User: My target is a non-specific protein-tyrosine kinase from Salipaludibacillus, and I have a 64-residue minibinder for it. What site does it cover?

Target: MFRTKSKKHMLHFYQQSGAILNEEFQRIKTNLEFSSFKENYRTFSFSSPEDGEGKTTTICHLALTMAREGKKVLLIDGNFKKPSLEKLFQIKSDIGLSNVILGQKKLVDTINTTEFEGLHLLTTGPYSNQIVKLIHSSAMNNLLLEAKRRFDFVLIDTEPILKAKSGKILSSKCDGTIMIVRNKKTNAQDLCEAKQALISYGANVLGVIYNDKRYGLLSRLKNR

Starting binder: MSEEEMLAKVMKNKKKSMEQLEEAIEEAKEDGDDDDVALLLVAFDWLVKSPPPFGTEVLRRRRR

This is the structural model for those sequences.
């Protein structure tokens, strides 16, 4: 038995503590549920102009919020150059998204269960220099259709929009795209540029999540 | 839950997001953070112009 409280500590504490942002994530969940009711939207890409806006942690928190309330959720890691979801969930897999779209594996045989009931993970799989062509292909569309049949919600993490094509391509195939921005990180020009790039690829940009950690510090100081 | 009840919830969410963005804008102005004011004004404009349930959502640490 080793020292426990591994690298999943933050996700685990976030789930158990009822995280200080819980009401905010409940509102986001409610809004996505309404879009599912009205438009049958189930696949959502999450994007940011750059790195460091808190996109991956935001997606994970939202997925955990949905799963806690009985939704069946698939997280897809579409950050091919810097995959992070497998590390956060401590899942090591030799196969993932790339293997499915190459026709090497069936989706159902490639999805990972997580320690969180109702929450499943599809990792990037081995990197391929053909990944841009592969995500353009009908194999990617077929993957998303199959995911929609199996899960209540499919949440897709992407590479930063201003740094790679892959996020725009993936977003164009999803039912909706949600952007994440952060105070002291994202400037207004980059948000507008990234939004325009997504729209030019045919993505359905639904909204923005503004991530503001400054407010929590000020709140603590005032209460002291 | 009826469609009417769901819409009422999403409209309440939009109102809350507007309040949070207005507060964030004022705080950024008080701090002299012109770059964040510009970002927040774009996000606010998007929220105002978007039909529900979409627009801008705010993740802020709550004062507790």
């Amino acid at each position: 038995m080793f020292r426990t409280k591994s690298k999943k500590h933050m996700l685990h504490f976030y789930q158990q503590s009822g995280a200080i942002l819980n009401e905010e994530f409940q509102r986001i969940k409610t809004n996505l549920e309404f879009s599912s009711f009205k438009e049958n939207y189930r696949t959502f890409s999450f994007s940011s102009p750059e790195d460091g806006e808190g996109k991956t942690t935001t997606i994970c928190h939202l997925a955990l919020t949905m799963a806690r309330e009985g939704k069946k959720v698939l997280l897809i890691d579409g950050n091919f150059k810097k995959p992070s979801l497998e590390k956060l969930f401590q899942i090591k897999s030799d196969i993932g998204l790339s293997n499915v779209i190459l026709g090497q594996k069936k989706l159902v045989d490639t999805i990972n269960t997580t320690e969180f009931e109702g929450l499943h993970l599809l990792t990037t799989g081995p990197y391929s220099n053909q990944i841009v062509k592969l995500i353009h292909s009908s194999a990617m569309n077929n993957l998303l259709l199959e995911a929609k049949r199996r899960f209540d919600f499919v949440l897709i993490d992407t590479e930063p929009i201003l740094k790679a094509k892959s996020g725009k391509i993936l977003s164009s195939k999803c039912d909706g795209t949600i952007m994440i921005v952060r105070n002291k990180k994202t400037n207004a020009q980059d948000l507008c540029e990234a939004k325009q790039a997504l729209i030019s690829y045919g993505a359905n940009v639904l909204g923005v999540i503004y991530n503001d950690k400054r407010y929590g510090l000020l709140s603590r100081l005032k209460n002291r | 839950m009826s469609e009417e009840e769901m819409l009422a919830k999403v409209m309440k969410n939009k109102k809350k997001s507007m309040e949070q963005l207005e507060e964030a804008i004022e705080e950024a102005k008080e701090d002299g953070d012109d770059d964040d004011v510009a970002l927040l004004l774009v996000a606010f404009d998007w929220l105002v112009k978007s039909p529900p349930p979409f627009g801008t959502e705010v993740l802020r640490r709550r004062r507790r």

Reply: The site spans helices and an exposed strand edge. The binder's first helix lies along target Arg27 to Lys38, and its second sets Leu39 and Trp46 against target Leu191. A short binder strand and the loop before it pair with the target backbone from Leu206 to Asp212. Every structure and effect on binding here is computed, not measured.

User: What does M6K+L7Q+L59N do in the first round?

Reply: It ranks far worse than the start, which remains the current lead. Binder Asn59 keeps the backbone pairing and hydrogen-bonds to target Asn211, but loses leucine's packing against Glu24 and Ile209. Binder Lys6 gives up target Glu33 and Phe37, while Gln7 only grazes Phe34. Lost hydrophobic contact at both patches probably explains the drop.

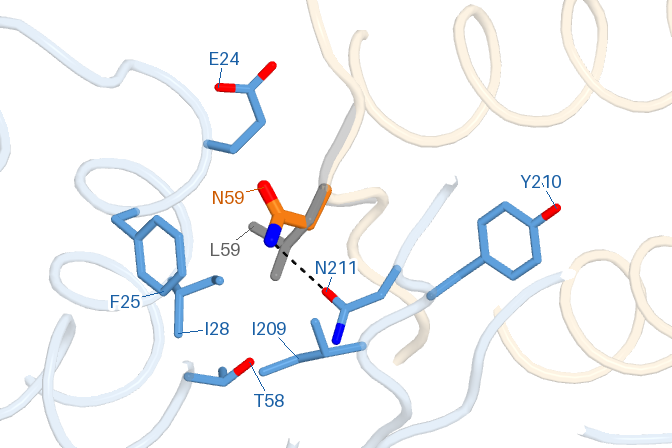
L59N near target Phe25, Ile209 and Asn211, with the old side chain gray, the new one orange and target residues blue. Throughout, dashed lines are the polar contacts of just the one model drawn; a bond that most other predictions lack is treated as absent in the text.

User: And K16V+L41E+P53G?

Reply: This ranks better and becomes the current lead. Binder Val16 still meets target Arg27, and position 41 has no stable contact either way. Gly53 loses proline's grip on target Asn31 and Phe34, but neighboring binder Phe54 gains target Ile28, Gly207 and Ile209. A more flexible loop may let that ring settle deeper, though no change is isolated.

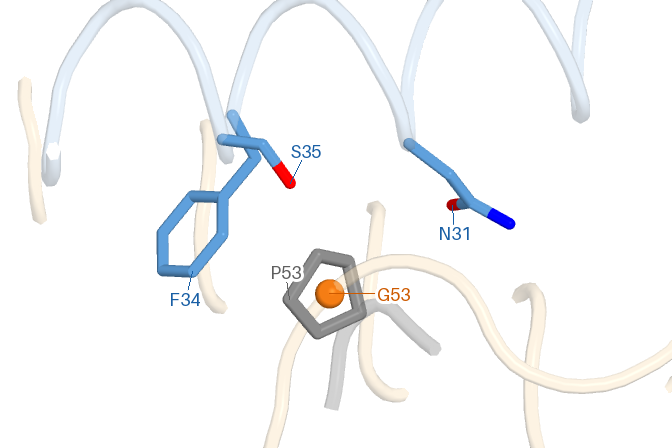
P53G beside target Asn31, Phe34 and Ser35.

User: How does D36S+A38V+L40R+G55Q fare?

Reply: It ranks far worse, with no reliable placement of the binder. In the current lead, binder Asp36 hydrogen-bonds to target Tyr210, Leu40 rests against that ring, and Gly55 pairs with target Val208. Disturbing these could be costly, but the new contacts are unknown.

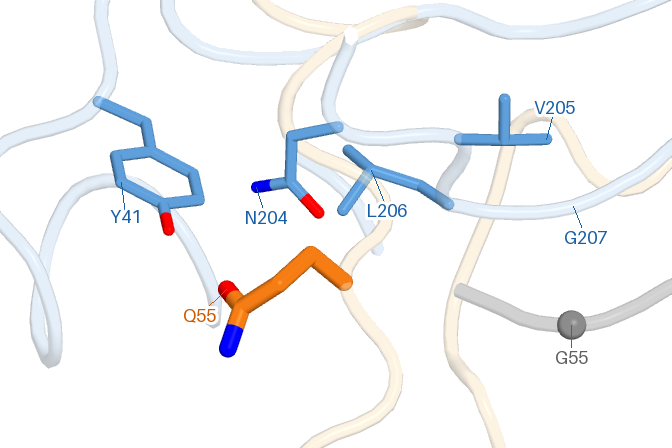
G55Q laid onto the earlier pose, near target Val205, Leu206 and Gly207.

User: What about L40S+E57H+L59H+R61H?

Reply: It is predicted to weaken binding greatly, and its pose is uncertain. The changes remove binder Glu57's salt bridge to target Arg27 and replace leucines that cover target Tyr210, Phe25 and Ile209. Serine and histidine may be too polar for those surfaces.

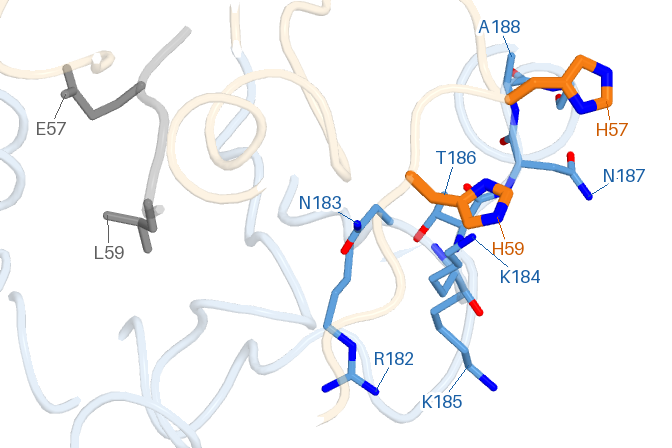
L59H and E57H overlaid on the earlier pose, with target Arg182 through Gln189.

User: Next is L40N+A43M+L59K.

Reply: That ranks far worse, again without a trustworthy pose. The same two binder leucines become polar or charged, while methionine adds bulk where Ala43 skims target Val208. Lost packing or crowding is plausible, but neither is established.

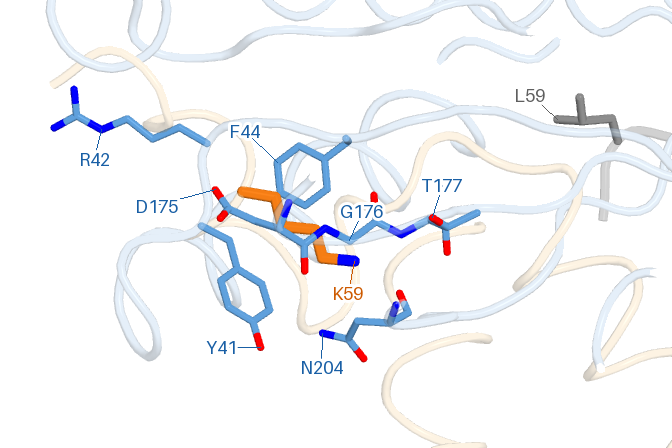
L59K superimposed on the earlier pose, near target Tyr41, Arg42 and Phe44.

User: What comes of L7I+K9R+G53I+E57D?

Reply: The design ranks worse. Binder positions 7 and 9 keep their partners. The shorter Asp57 trades the salt bridge with target Arg27 for a hydrogen bond to Asn31. Binder Ile53 meets target Phe34, but Phe54 loses target Ile28 and Ile209, consistent with glycine helping to seat the ring.

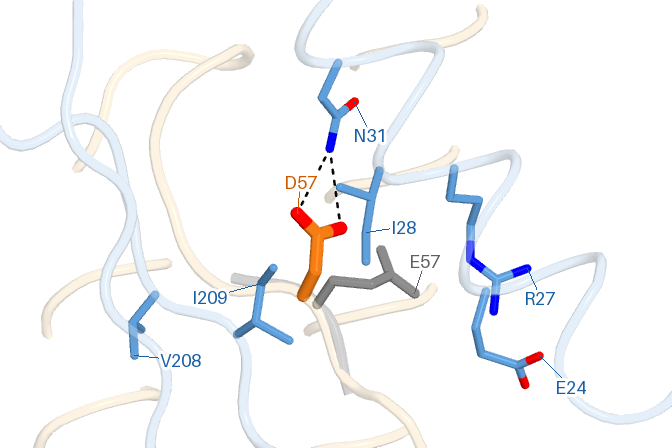
E57D among target Arg27, Ile28 and Asn31.

User: And E3D+V10I+P52R?

Reply: Binding is predicted to weaken. Binder Ile10 touches more of the target helix, and Arg52 forms a salt bridge with target Glu39. However, Asp3 loses the bridge to target Lys38, and binder Met6 leaves target Phe37. Those losses may outweigh the additions.

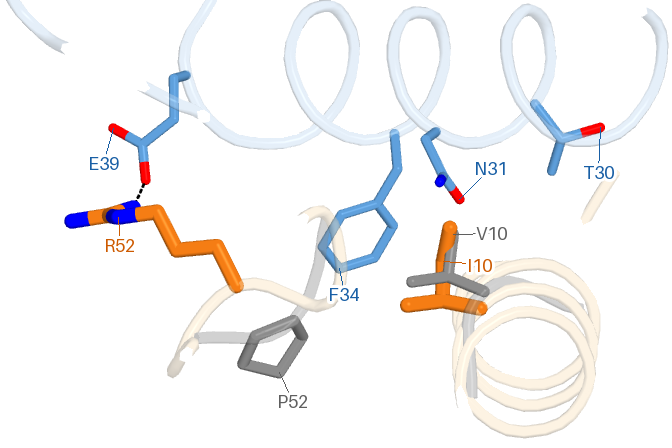
V10I and P52R with target Thr30, Asn31, Phe34 and Glu39.

User: Where does V10N+W46M+T56F land?

Reply: It ranks far worse. Binder Trp46 lies against target Met179, Leu191, Lys195 and Val208, and methionine no longer reaches Met179. Binder Asn10 adds a hydrogen bond to target Asn31, while position 56 moves from target Val208 to Tyr210. Losing the broad indole ring is a likely contributor.

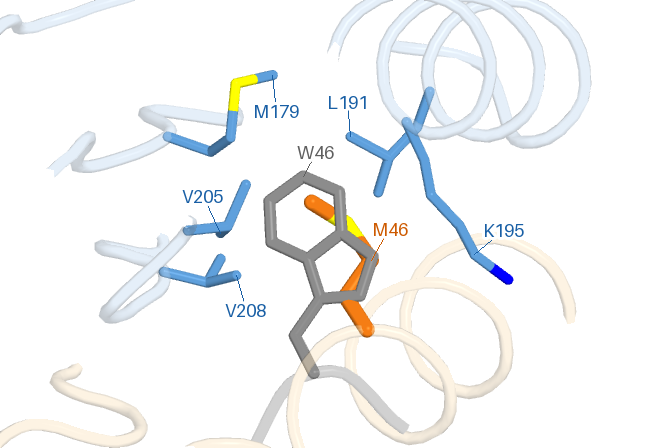
W46M near target Met179, Leu191 and Lys195, with the old binder laid onto the new pose.

User: What does L39F+A43I+E57Y do?

Reply: It ranks about the same, so the current lead stays. Binder Phe39 adds target Asn187, and Ile43 reaches target Leu191 and Tyr210. Tyr57 keeps the strand pairing and exchanges its salt bridge for wider packing and a hydrogen bond to target Asn31. Losses elsewhere, including binder Asp36's bond to Tyr210, may cancel the gains.

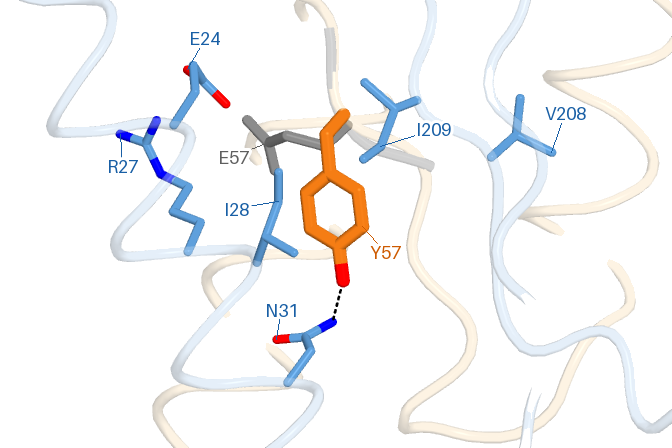
E57Y beside target Arg27, Ile28, Asn31 and Ile209.

User: How about D33P+E57D+L59S?

Reply: This round ranks far worse and yields no dependable pose. Binder Asp33 and Glu57 form salt bridges with target Lys184 and Arg27 in the current lead. Proline removes one charge, aspartate shortens the other's reach, and serine is presumably a poor substitute for leucine against target Phe25 and Ile209.

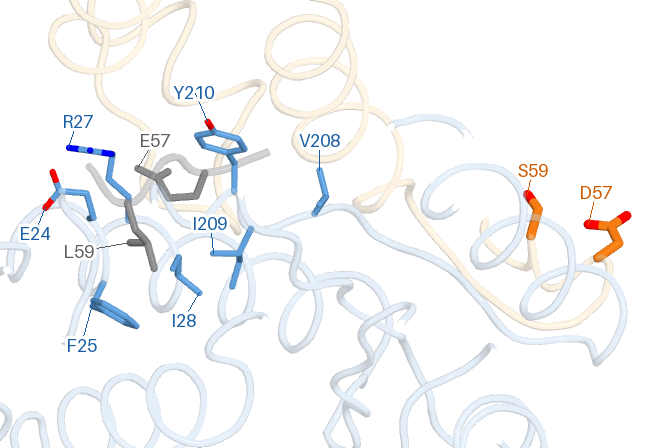
L59S and E57D placed on the earlier pose, near target Phe25, Arg27 and Ile209.

User: And D36L+L39S+G55F+T56Y?

Reply: The combination ranks worse. Binder Phe55 packs widely, including against target Ile28, Asn31 and Leu32, but binder Phe54 loses those same residues, so one ring seems merely to displace another. Meanwhile, Leu36 cannot hydrogen-bond to target Tyr210, and Ser39 hardly reaches target Thr186 and Leu191.

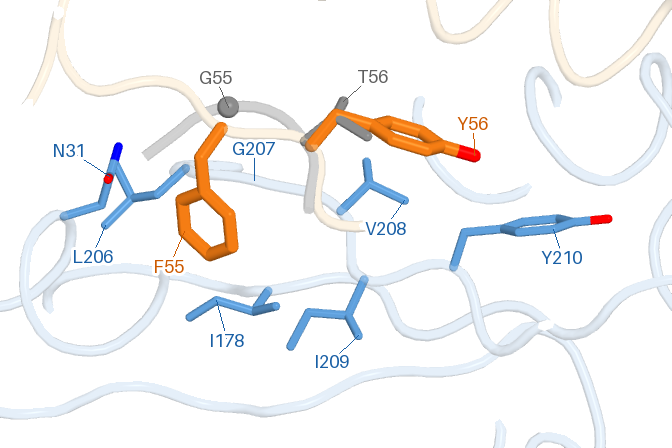
G55F and T56Y with target Asn31, Ile178, Val208 and Tyr210.

User: What happens with G55R+V58T+L59R+R63K?

Reply: Predicted binding weakens sharply. The binder shifts, and none of the changed residues holds a stable contact. Backbone pairing from positions 55 and 59 to target Val208, Tyr210 and Asp212 disappears. Long, charged arginines probably fit poorly along this largely nonpolar edge.

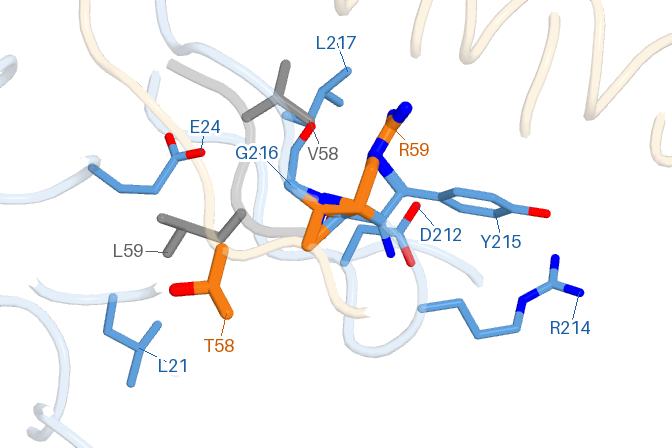
L59R and V58T near target Glu24, Asp212 and Tyr215, with the old binder overlaid on the new pose.

User: Then K9E+E27K+L40S?

Reply: It ranks far worse, and the pose moves. Binder Glu9 loses target Thr30, and Lys27 finds no lasting partner. Ser40 hydrogen-bonds to target Tyr210 in place of leucine's packing, while binder Asp36 loses its own bond there. A polar contact may not compensate for uncovering the ring.

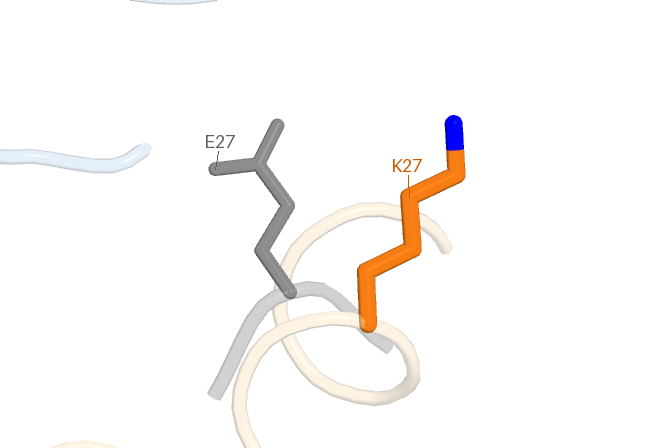
E27K with the old binder laid onto the new pose and no target residue close enough to draw.

User: What about D36E+V42Y+T56V+E57V?

Reply: It is predicted to strengthen binding and becomes the current lead. The longer binder Glu36 keeps its bond to target Tyr210 and also reaches the backbone of Lys184. Tyr42 covers target Leu191 and Cys192, as valine does, while Val56 only brushes target Val208. Val57 gives up the salt bridge but retains target Ile28 and the backbone pairing. Valine favors strands, which may help, although the credit cannot be divided.

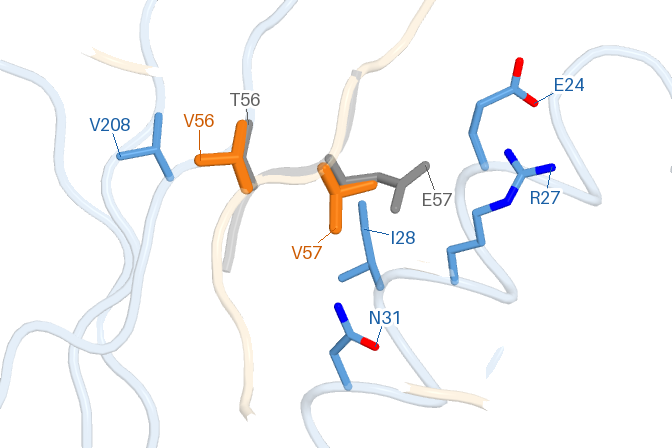
E57V and T56V near target Arg27, Ile28 and Val208.

User: How does L7M+L39S+R60L compare?

Reply: It ranks worse. Binder Met7 keeps target Phe34, while Ser39 replaces packing against target Thr186 and Leu191 with hydrogen bonds. Leu60 loses arginine's salt bridge to target Asp212 and takes up contacts that belong to binder Leu59 in the current lead. This suggests the strand slips by one residue, which could explain binder Phe54 losing target Ile28 and Asn31.

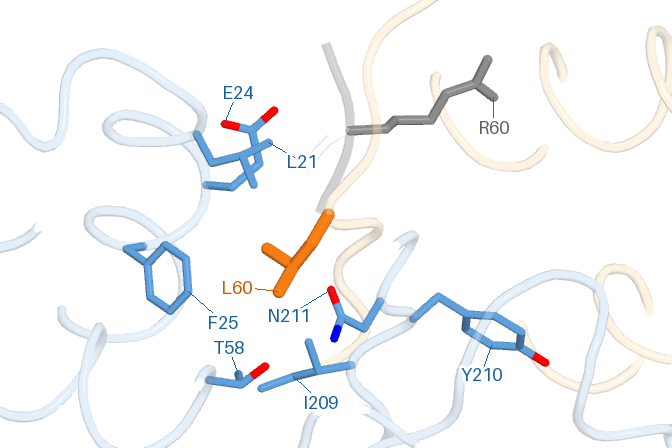
R60L among target Glu24, Phe25, Ile209 and Asn211.

User: And N13Q+W46Q+P52F?

Reply: That ranks far worse. Binder Gln46 hydrogen-bonds to target Lys195 but abandons Leu191, Val205, Gly207 and Val208. Gln13 loses asparagine's hydrogen bonds to target Arg27 and Asn31, while Phe52 gains packing against target Phe34. As with methionine at position 46, the replacement probably leaves a hydrophobic patch underfilled.

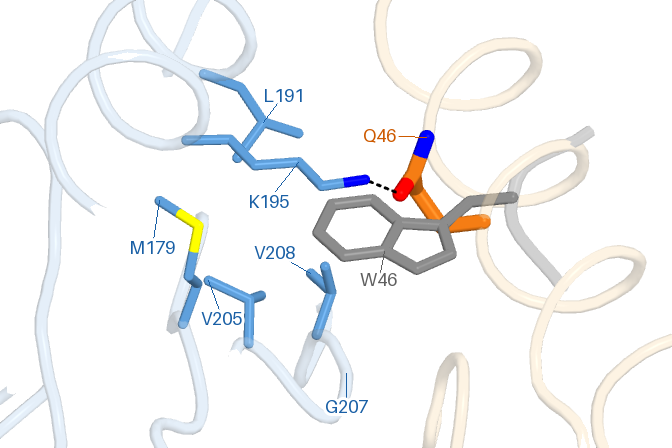
W46Q facing target Leu191, Lys195, Val205 and Val208.

User: What does E3V+P52R+G53E give?

Reply: A large weakening of binding is predicted, with no credible pose. Valine cannot keep binder Glu3's salt bridge to target Lys38, and replacing Gly53 may restrict the loop. Without reliable contacts, both explanations are tentative.

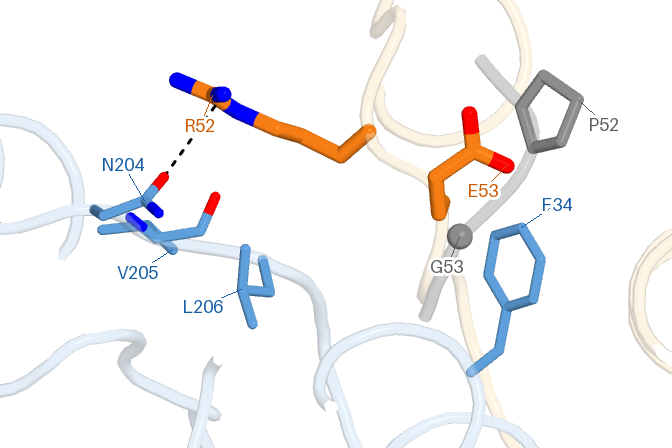
G53E and P52R mapped onto the earlier pose, near target Phe34, Val205 and Leu206.

User: And L7M+E36D+Y42V+V57L?

Reply: The ranking is essentially unchanged, and the current lead stays. Binder Met7 keeps target Phe34, Asp36 forms a salt bridge with target Lys184, and Val42 makes only glancing contact. Leu57 preserves the pairing and adds target Arg27 and Asn31. Glu36 and Tyr42 therefore seem dispensable, at least in this combination.

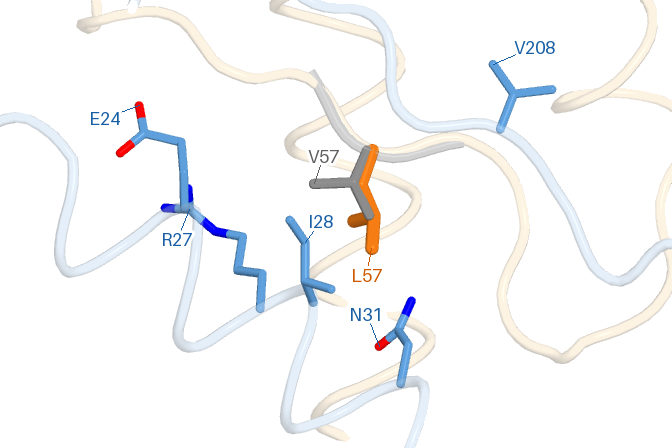
V57L beside target Arg27, Ile28 and Asn31.

User: Which design is best overall?

Reply: The one carrying K16V+L41E+P53G and D36E+V42Y+T56V+E57V. It ranks far better than the start, and its interface is predicted with confidence.

Final binder: MSEEEMLAKVMKNKKVSMEQLEEAIEEAKEDGDDDEVALLEYAFDWLVKSPPGFGVVVLRRRRR

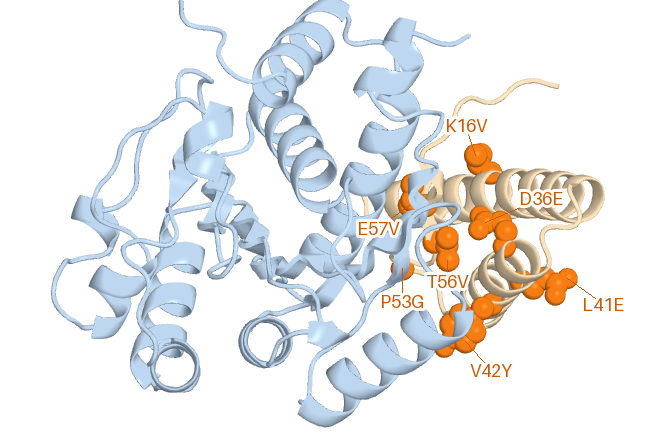
The whole final complex, with the target pale blue, the binder pale orange and side chains that differ from the start as orange spheres.

User: So what does this target want from a binder?

Reply: The predictions favor a strand paired with target Leu206 to Asp212, surrounded by hydrophobic side chains. On the binder, that means Leu59 against target Phe25 and Ile209, Leu40 against Tyr210, and Trp46 across Leu191 and Val208. Every round replacing one of those three ranks far worse, though always alongside other changes. Binder Phe54 supplies another broad contact, apparently helped by glycine at 53.

Binder position 39 accepts leucine or phenylalanine, whereas both serine variants rank worse. Position 57 accommodates valine, leucine, tyrosine or glutamate, so its backbone pairing seems more important than its charge. Along the first helix, the favored designs keep nonpolar residues at 6, 7 and 10 around target Phe34. Their polar contacts include binder Glu3 to target Lys38, Asn13 to target Asn31, and acidic residues at 33 and 36 near target Lys184.

The predictions argue against making the hydrophobic anchors smaller or polar, and against adding contacts that displace Phe54 or shift the strand.